The binder covers a patch of strands and flanking loops on an Fe-S oxidoreductase from an unclassified Candidatus Bathyarchaeota archaeon, a surface that mixes hydrophobic and charged side chains. The target sequence may be one domain of that protein.

Target: MGKAKLKARGEREFVIPYARGKLSTRSGEYEFYYPKGVRWGCKKCGACCRDASHRPRTVLLLPTDVKRLEEAGKKEFKVEVEGKEPFVAEMRKVGGACIYLTREGCHVYQDRAMLCRMYPFWVEREGRSLEVRVDTRCSGLGHGGELKEEFYRDLLIHALELRGED

Starting 71-residue minibinder: KDYKTEIDEDRNEGVVYLDDDRYYVINRNDYYTFVQLYKNGKPVFGRGGILIIYNPVKDIKEAVKKVIDYI

Computed backbone of the complex, before any changes:
């Protein structure tokens, strides 16, 4: 399967193309790929807050995530972890779901952890090549506004910081 | 065009086996069908790693059919 291609005018389906870019960082230049023209908006379905039937969902917390939640008055939301730098904790779960999952979605949406802010996207790295990946289980894909290159550049910078690379 | 397939309706996932080493993993939601190439059990990185089809289908069986017809 090669590049995604736009269909001719009048056809019933549209293949979303990849876009390629270059990202300059303190540690050098990366080339990156992302699906151009993808729309996304949270539908508050809560799926990203639950374990899948065979795949646990773990939300790792940065020191800044912990601080943000504590400043919002939250307590007893984390379990400390070791050997996961830059992460210092993970979000507590009850019955396979984040403690802040409600019937209306995430109760702490405005203060959510960096990993939750990046969801449904993440970045796969191979050498100096970065590919934006997407959790296709997120019902918000296709809903909402089109994500522009600036969004993906920010995502990539955060992903590199999470891996301890500059 | 006789591809071996697997369907998991609960997970909205399908697999289309191309040969001994390669297969597509297909997912969908209300808006998109996603196609990820795997080789030797690993996703293929780069521009060949994902294809997004913007034409909603009603279920994963239809999504798999569309992918097979496309290739």

All structures and binding outcomes here are computed, not measured. Each step mutates the parent sequence, meaning the best design so far, and is judged against it.

The first step is Y32R. The binder's loop residue Tyr32 rests against target Ile16, Leu141 and Gly142 and hydrogen-bonds to the Arg39 backbone. The mutation lowers predicted affinity and is dropped. No reliable pose emerges, probably because a flexible, charged chain replaces a ring in largely nonpolar surroundings.

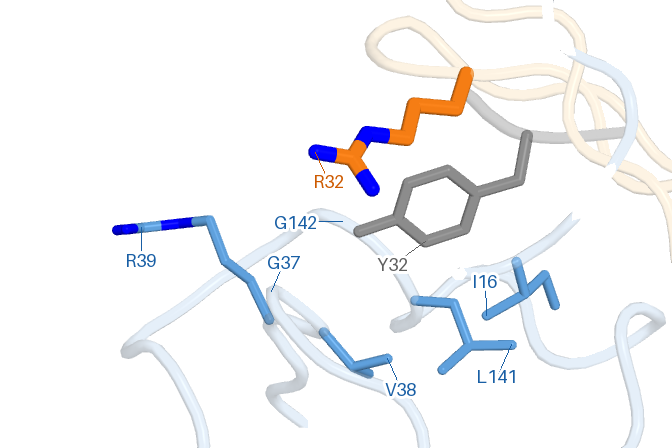
Y32R near target Ile16, Arg39 and Leu141, with the old side chain gray, the new one orange and target residues blue. Here and below, any dashes link polar atoms that lie close in one sampled model; the description keeps to bonds found in a majority of the models.

Y70I changes a helix residue lying against target Val15. With it in place, the binder is predicted to match the parent sequence, which stays. Ile70 meets target Leu6 instead and the pose shifts, apparently trading one hydrophobic contact for another.

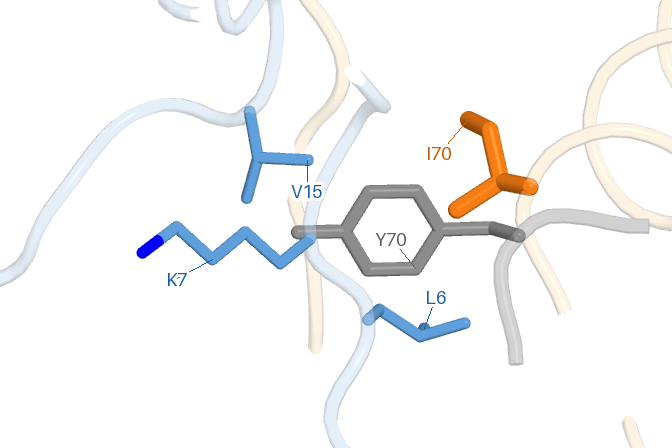
Y70I near target Leu6 and Val15.

R11Y and F45I come together, both in loops. Arg11 hydrogen-bonds to target His54 but sits near the like-charged Arg137, while Phe45 lies across target Glu124, Arg125, Glu126 and Glu131. The variant's modelled hold is firmer, and both mutations carry forward. Tyr11 bonds to the target's His54 backbone, and Ile45 fits among its Tyr33, Glu124, Ser129 and Glu131. Relieved repulsion and a better fit are both plausible, but their effects cannot be separated.

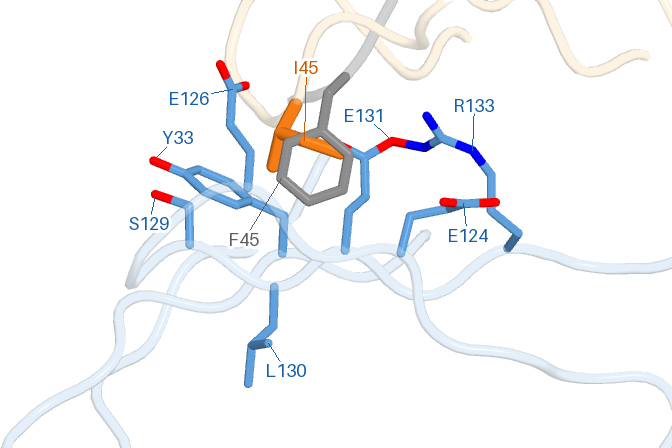
F45I among target Tyr33, Glu124, Ser129 and Glu131.

Y54F removes the hydroxyl from a loop tyrosine that, in this parent, only grazes target Glu13, Lys36 and Gly37. The model says it likely diminishes binding greatly, so it is discarded. The variant has no dependable pose, a loss those faint contacts do not explain.

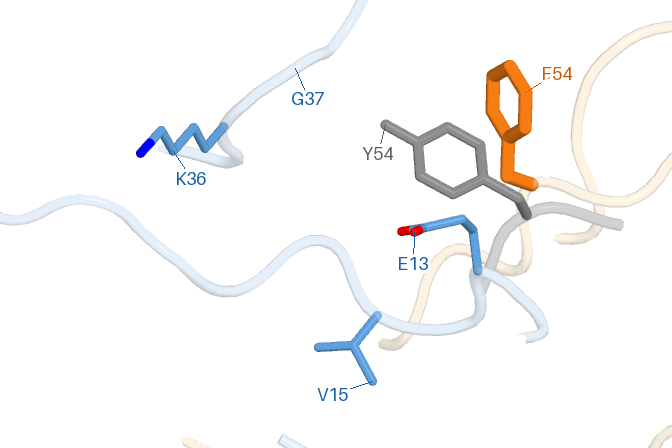
Y54F near target Glu13, Lys36 and Gly37.

I45L swaps in an isomer of the residue nestled among target Tyr33, Glu124, Ser129 and Glu131. Provided Leu45 is present, the hold is expected to loosen sharply, so Ile45 stays. The complex cannot be modelled with confidence. Since both residues are hydrophobic, shape probably matters here.

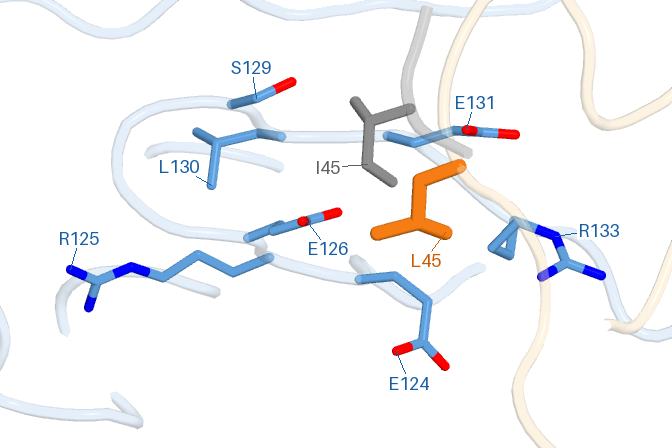
I45L near target Glu124, Ser129 and Glu131.

Y24W enlarges a residue in the binder's third strand that has no lasting target contact. It lowers predicted affinity steeply and is set aside. No trustworthy pose results, perhaps because the change disturbs the binder's own fold.

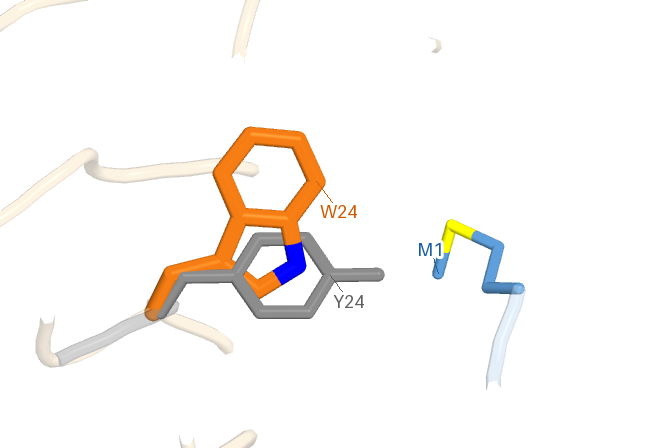
Y24W near target Met1, with the variant laid onto the earlier design's pose.

Y24F keeps the ring at that position and removes only the hydroxyl. The binder is predicted to underperform the parent sequence by a wide margin, and the mutation is dropped. Phe24 also stays clear of the target, yet the pose moves, and binder Arg28, Tyr32 and Phe34 lose contacts with target Thr136, Val38 and Pro35, respectively. The effect appears indirect.

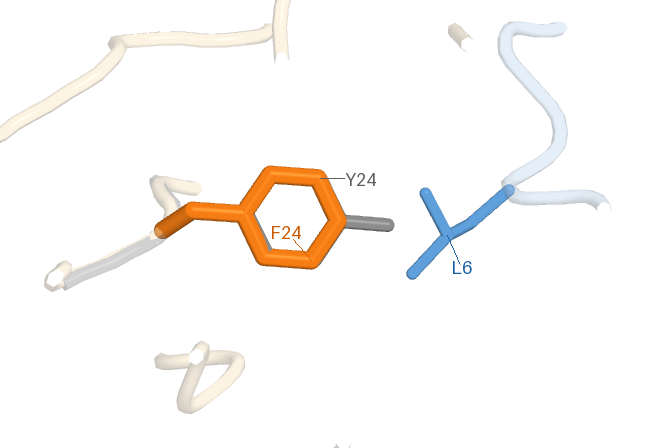
Y24F near target Leu6, with the old binder laid onto the new pose.

Y24V puts a small, branched residue at the same site. Its computed hold is far looser, again without a credible pose, and Tyr24 remains. Both ring and hydroxyl may help shape the binder, although target contacts cannot show this.

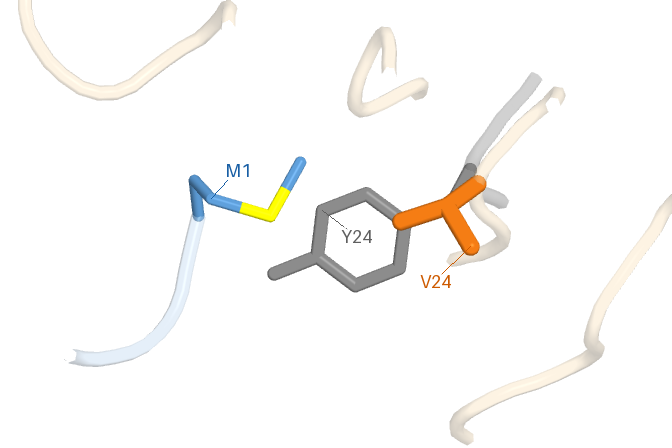
Y24V near target Met1.

I50S alters the fifth strand, where Ile50 leans on target Pro35 and Glu131. According to the model, it likely enhances binding greatly, and it joins the parent sequence. Ser50 hydrogen-bonds to target Glu131 and pairs backbone to backbone with Tyr18, while binder Ile52 regains its backbone bond to target Ile16. The small polar residue probably lets the strands close together while giving the carboxylate a partner.

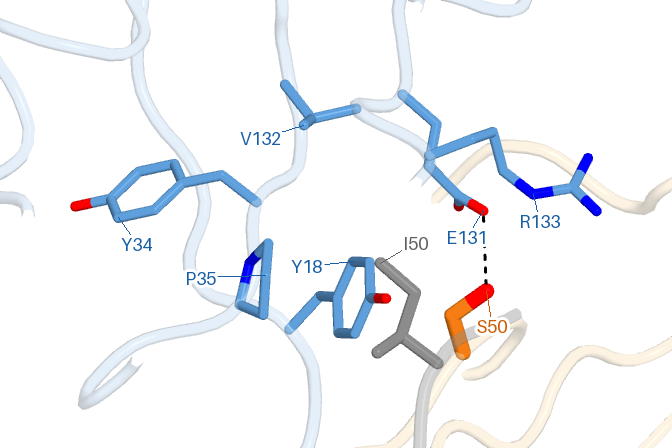
I50S near target Tyr18, Pro35 and Glu131.

Y54K revisits Tyr54, which now pairs with the backbone of target Phe14, contacts Ile16, Lys36 and Gly37, and bonds to the Lys36 backbone. With lysine present, binding is expected to hold steady, and the parent is kept. Lys54 preserves the contacts with target Phe14 and Ile16, which may suffice. Tyrosine is thus replaceable here, though phenylalanine was tested in a different parent.

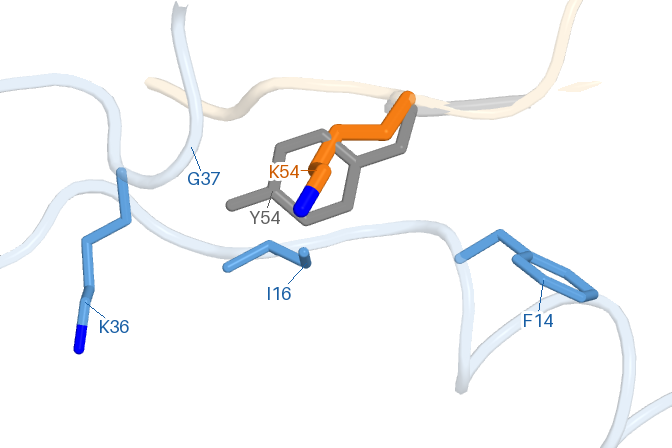
Y54K near target Phe14, Ile16, Lys36 and Gly37.

Y38L and L51Y change two strands at once. Tyr38 brushes target Arg133, and Leu51 sits on target Val15 and Pro17. The pair greatly lowers predicted affinity and is rejected. No convincing pose is found. A bulky ring might crowd the paired strands, but either mutation could be responsible.

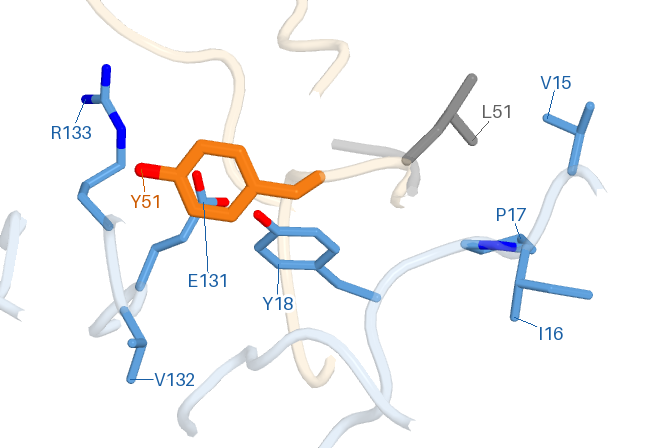
L51Y near target Val15 and Pro17, with the variant laid onto the earlier design's pose.

I52M changes a strand residue that bonds to the target's Ile16 backbone and nestles against Ile16 and Pro35. The binder underperforms the parent sequence in the prediction, so Ile52 stays. Met52 keeps the backbone bond but reaches to target Val38, and binder Ser50 loses its pairing with target Tyr18. Branched isoleucine probably braces this strand better than flexible methionine.

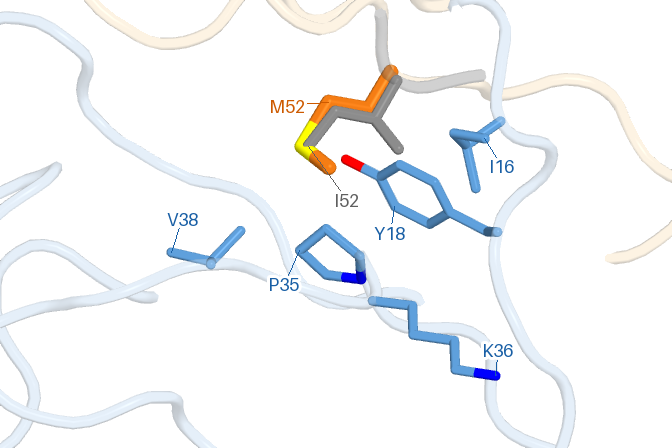
I52M near target Ile16, Pro35 and Val38.

D69N neutralizes a helix residue that scarcely reaches target Arg12. The modelled hold is neither firmer nor looser, and the parent stands. Asn69 has no persistent contact, suggesting that the charge contributes little.

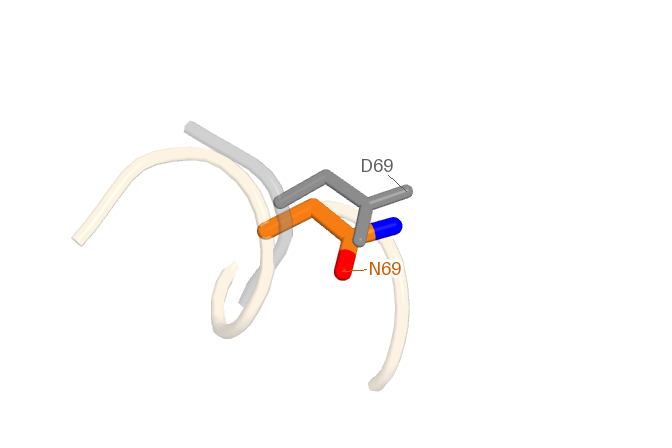
D69N, with no target residue close enough to draw.

I52M returns alongside D69W, altering both the contact with target Ile16 and Pro35 and the marginal one with Arg12. The model indicates that the pair likely diminishes binding severely, and neither is kept. The pose becomes uncertain. The drop exceeds that for I52M alone, so tryptophan may add a penalty, at least in this combination.

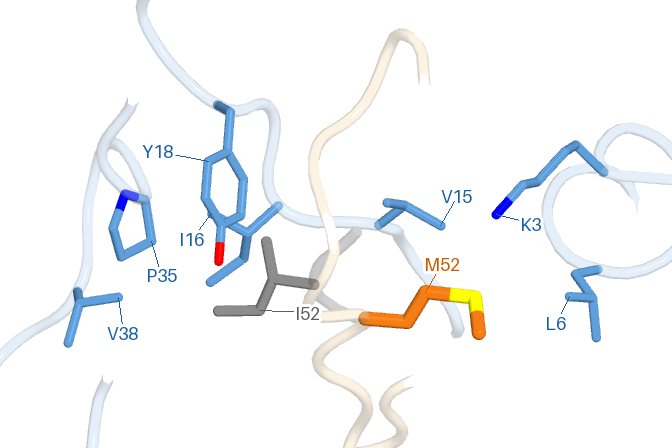
I52M, from the double mutant, near target Ile16, Pro35 and Val38.

R28I replaces a third-strand arginine that lightly touches target Thr136. With isoleucine there, the hold is expected to loosen greatly, so Arg28 is retained. No reliable pose remains, and so slight a contact does not account for that.

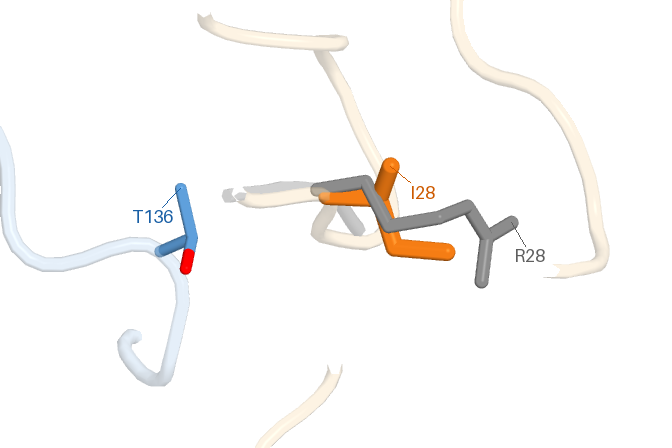
R28I near target Thr136, with the variant laid onto the earlier design's pose.

Q36H falls in the fourth strand, where Gln36 hydrogen-bonds to target Glu131 and Arg133. It raises predicted affinity and is carried forward. His36 keeps the bond to target Arg133 and adds contact with Tyr18, while binder Ile45 gains contact with target Tyr33, Glu124 and Arg125. The imidazole probably helps by offering a flat face as well as a polar edge.

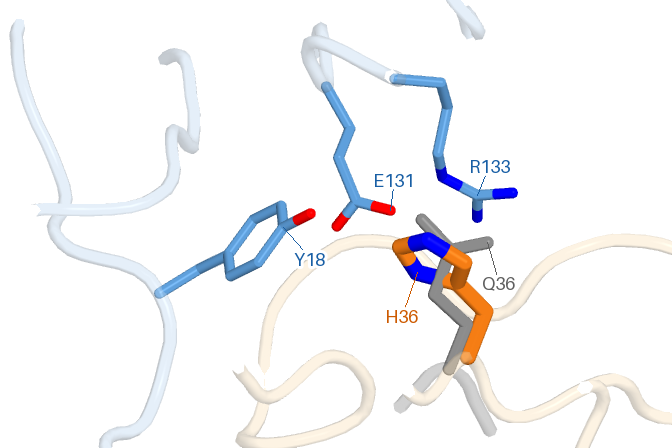
Q36H near target Tyr18, Glu131 and Arg133.

R22T shortens a third-strand residue with no regular target partner. The binder is predicted to match the parent sequence, which is unchanged. Thr22 likewise makes no stable contact, consistent with a site outside the interface.

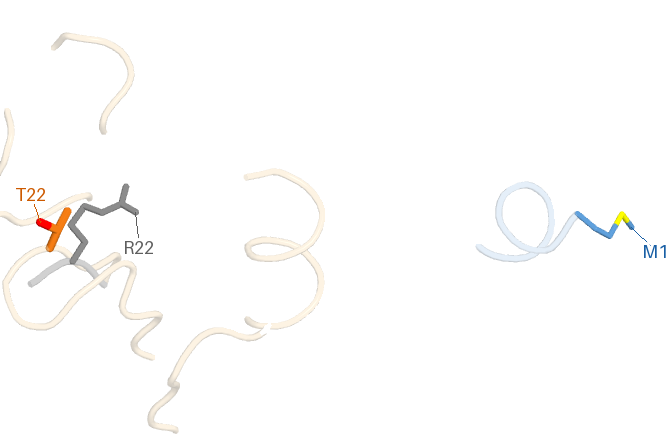
R22T near target Met1.

Y11T is combined with K66N. Tyr11 now lies against target Arg137, while Lys66, on the helix, has no sustained contact. The computed hold is about as firm as before, and neither mutation is adopted. Neither new residue engages the target steadily, so the ring at position 11 seems dispensable.

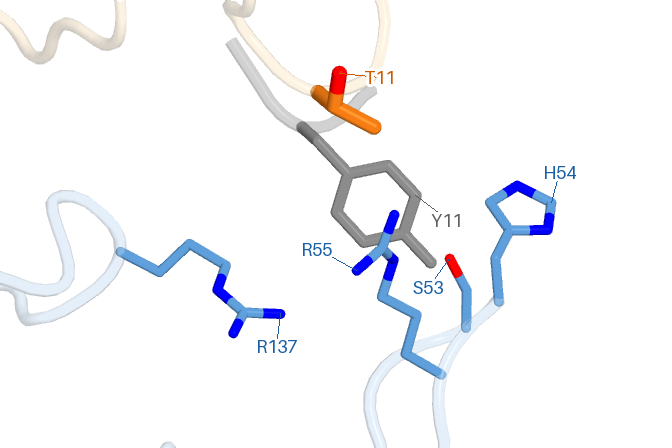
Y11T near target His54 and Arg137.

G46R and G48E add charges to one loop. Gly46 skims target Tyr33 and Glu131, and Gly48 has no consistent partner. By the model, they likely have no net effect on binding, and the parent stays. Arg46 only brushes target Tyr33, and Glu48 rests on Pro17. Neither forms a salt bridge with the target, which may explain why they add little.

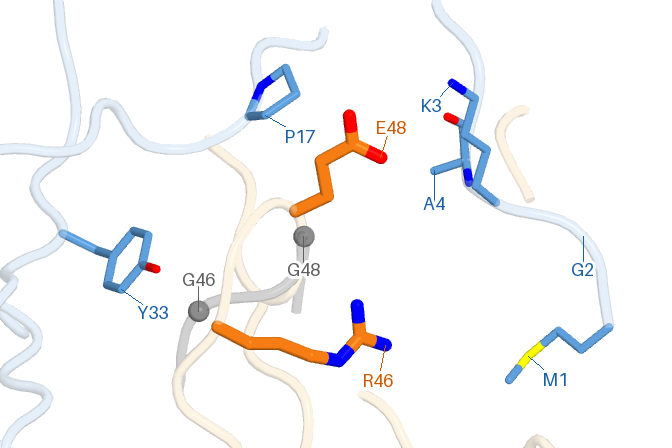
G46R and G48E near target Pro17 and Tyr33.

The best design overall carries R11Y, F45I, I50S and Q36H. It is predicted to bind far better than the starting design, with a confidently modelled interface.

Final sequence: KDYKTEIDEDYNEGVVYLDDDRYYVINRNDYYTFVHLYKNGKPVIGRGGSLIIYNPVKDIKEAVKKVIDYI

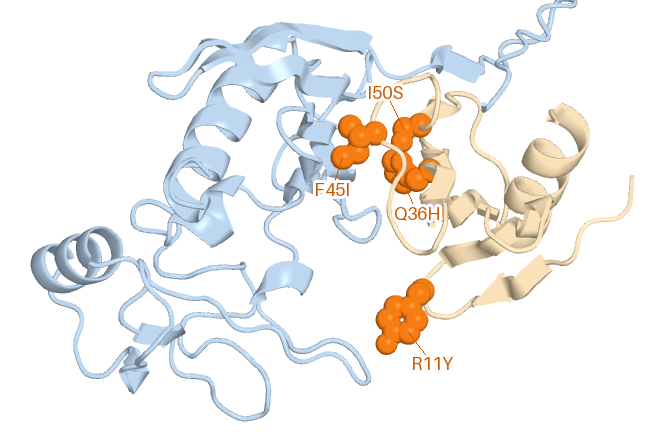
The whole final complex, with the target pale blue, the binder pale orange and side chains that differ from the start as orange spheres.

For this target, the predictions favor backbone pairing of binder positions 50, 52 and 54 with target Phe14 through Tyr18. Along that stretch they favor a small polar Ser50 beside target Glu131, followed by aliphatic Leu51 and Ile52 against target Val15, Pro17, Ile16 and Pro35. Aromatic Tyr32 and Phe34 cover the patch around target Val38, Val134 and Leu141. Histidine suits position 36, between target Tyr18 and Arg133, and isoleucine suits position 45, beside target Tyr33 and Glu124.

The predictions disfavor arginine at binder position 32, leucine at 45, methionine at 52 and the Y38L and L51Y pair. Position 54 accepts tyrosine or lysine, whereas phenylalanine fares poorly in an earlier parent. Positions 11, 22, 46, 48, 66 and 70 tolerate the mutations tried, and 69 tolerates asparagine. Tyr24 and Arg28 are best preserved, since a residue with little target contact can still matter greatly to predicted binding.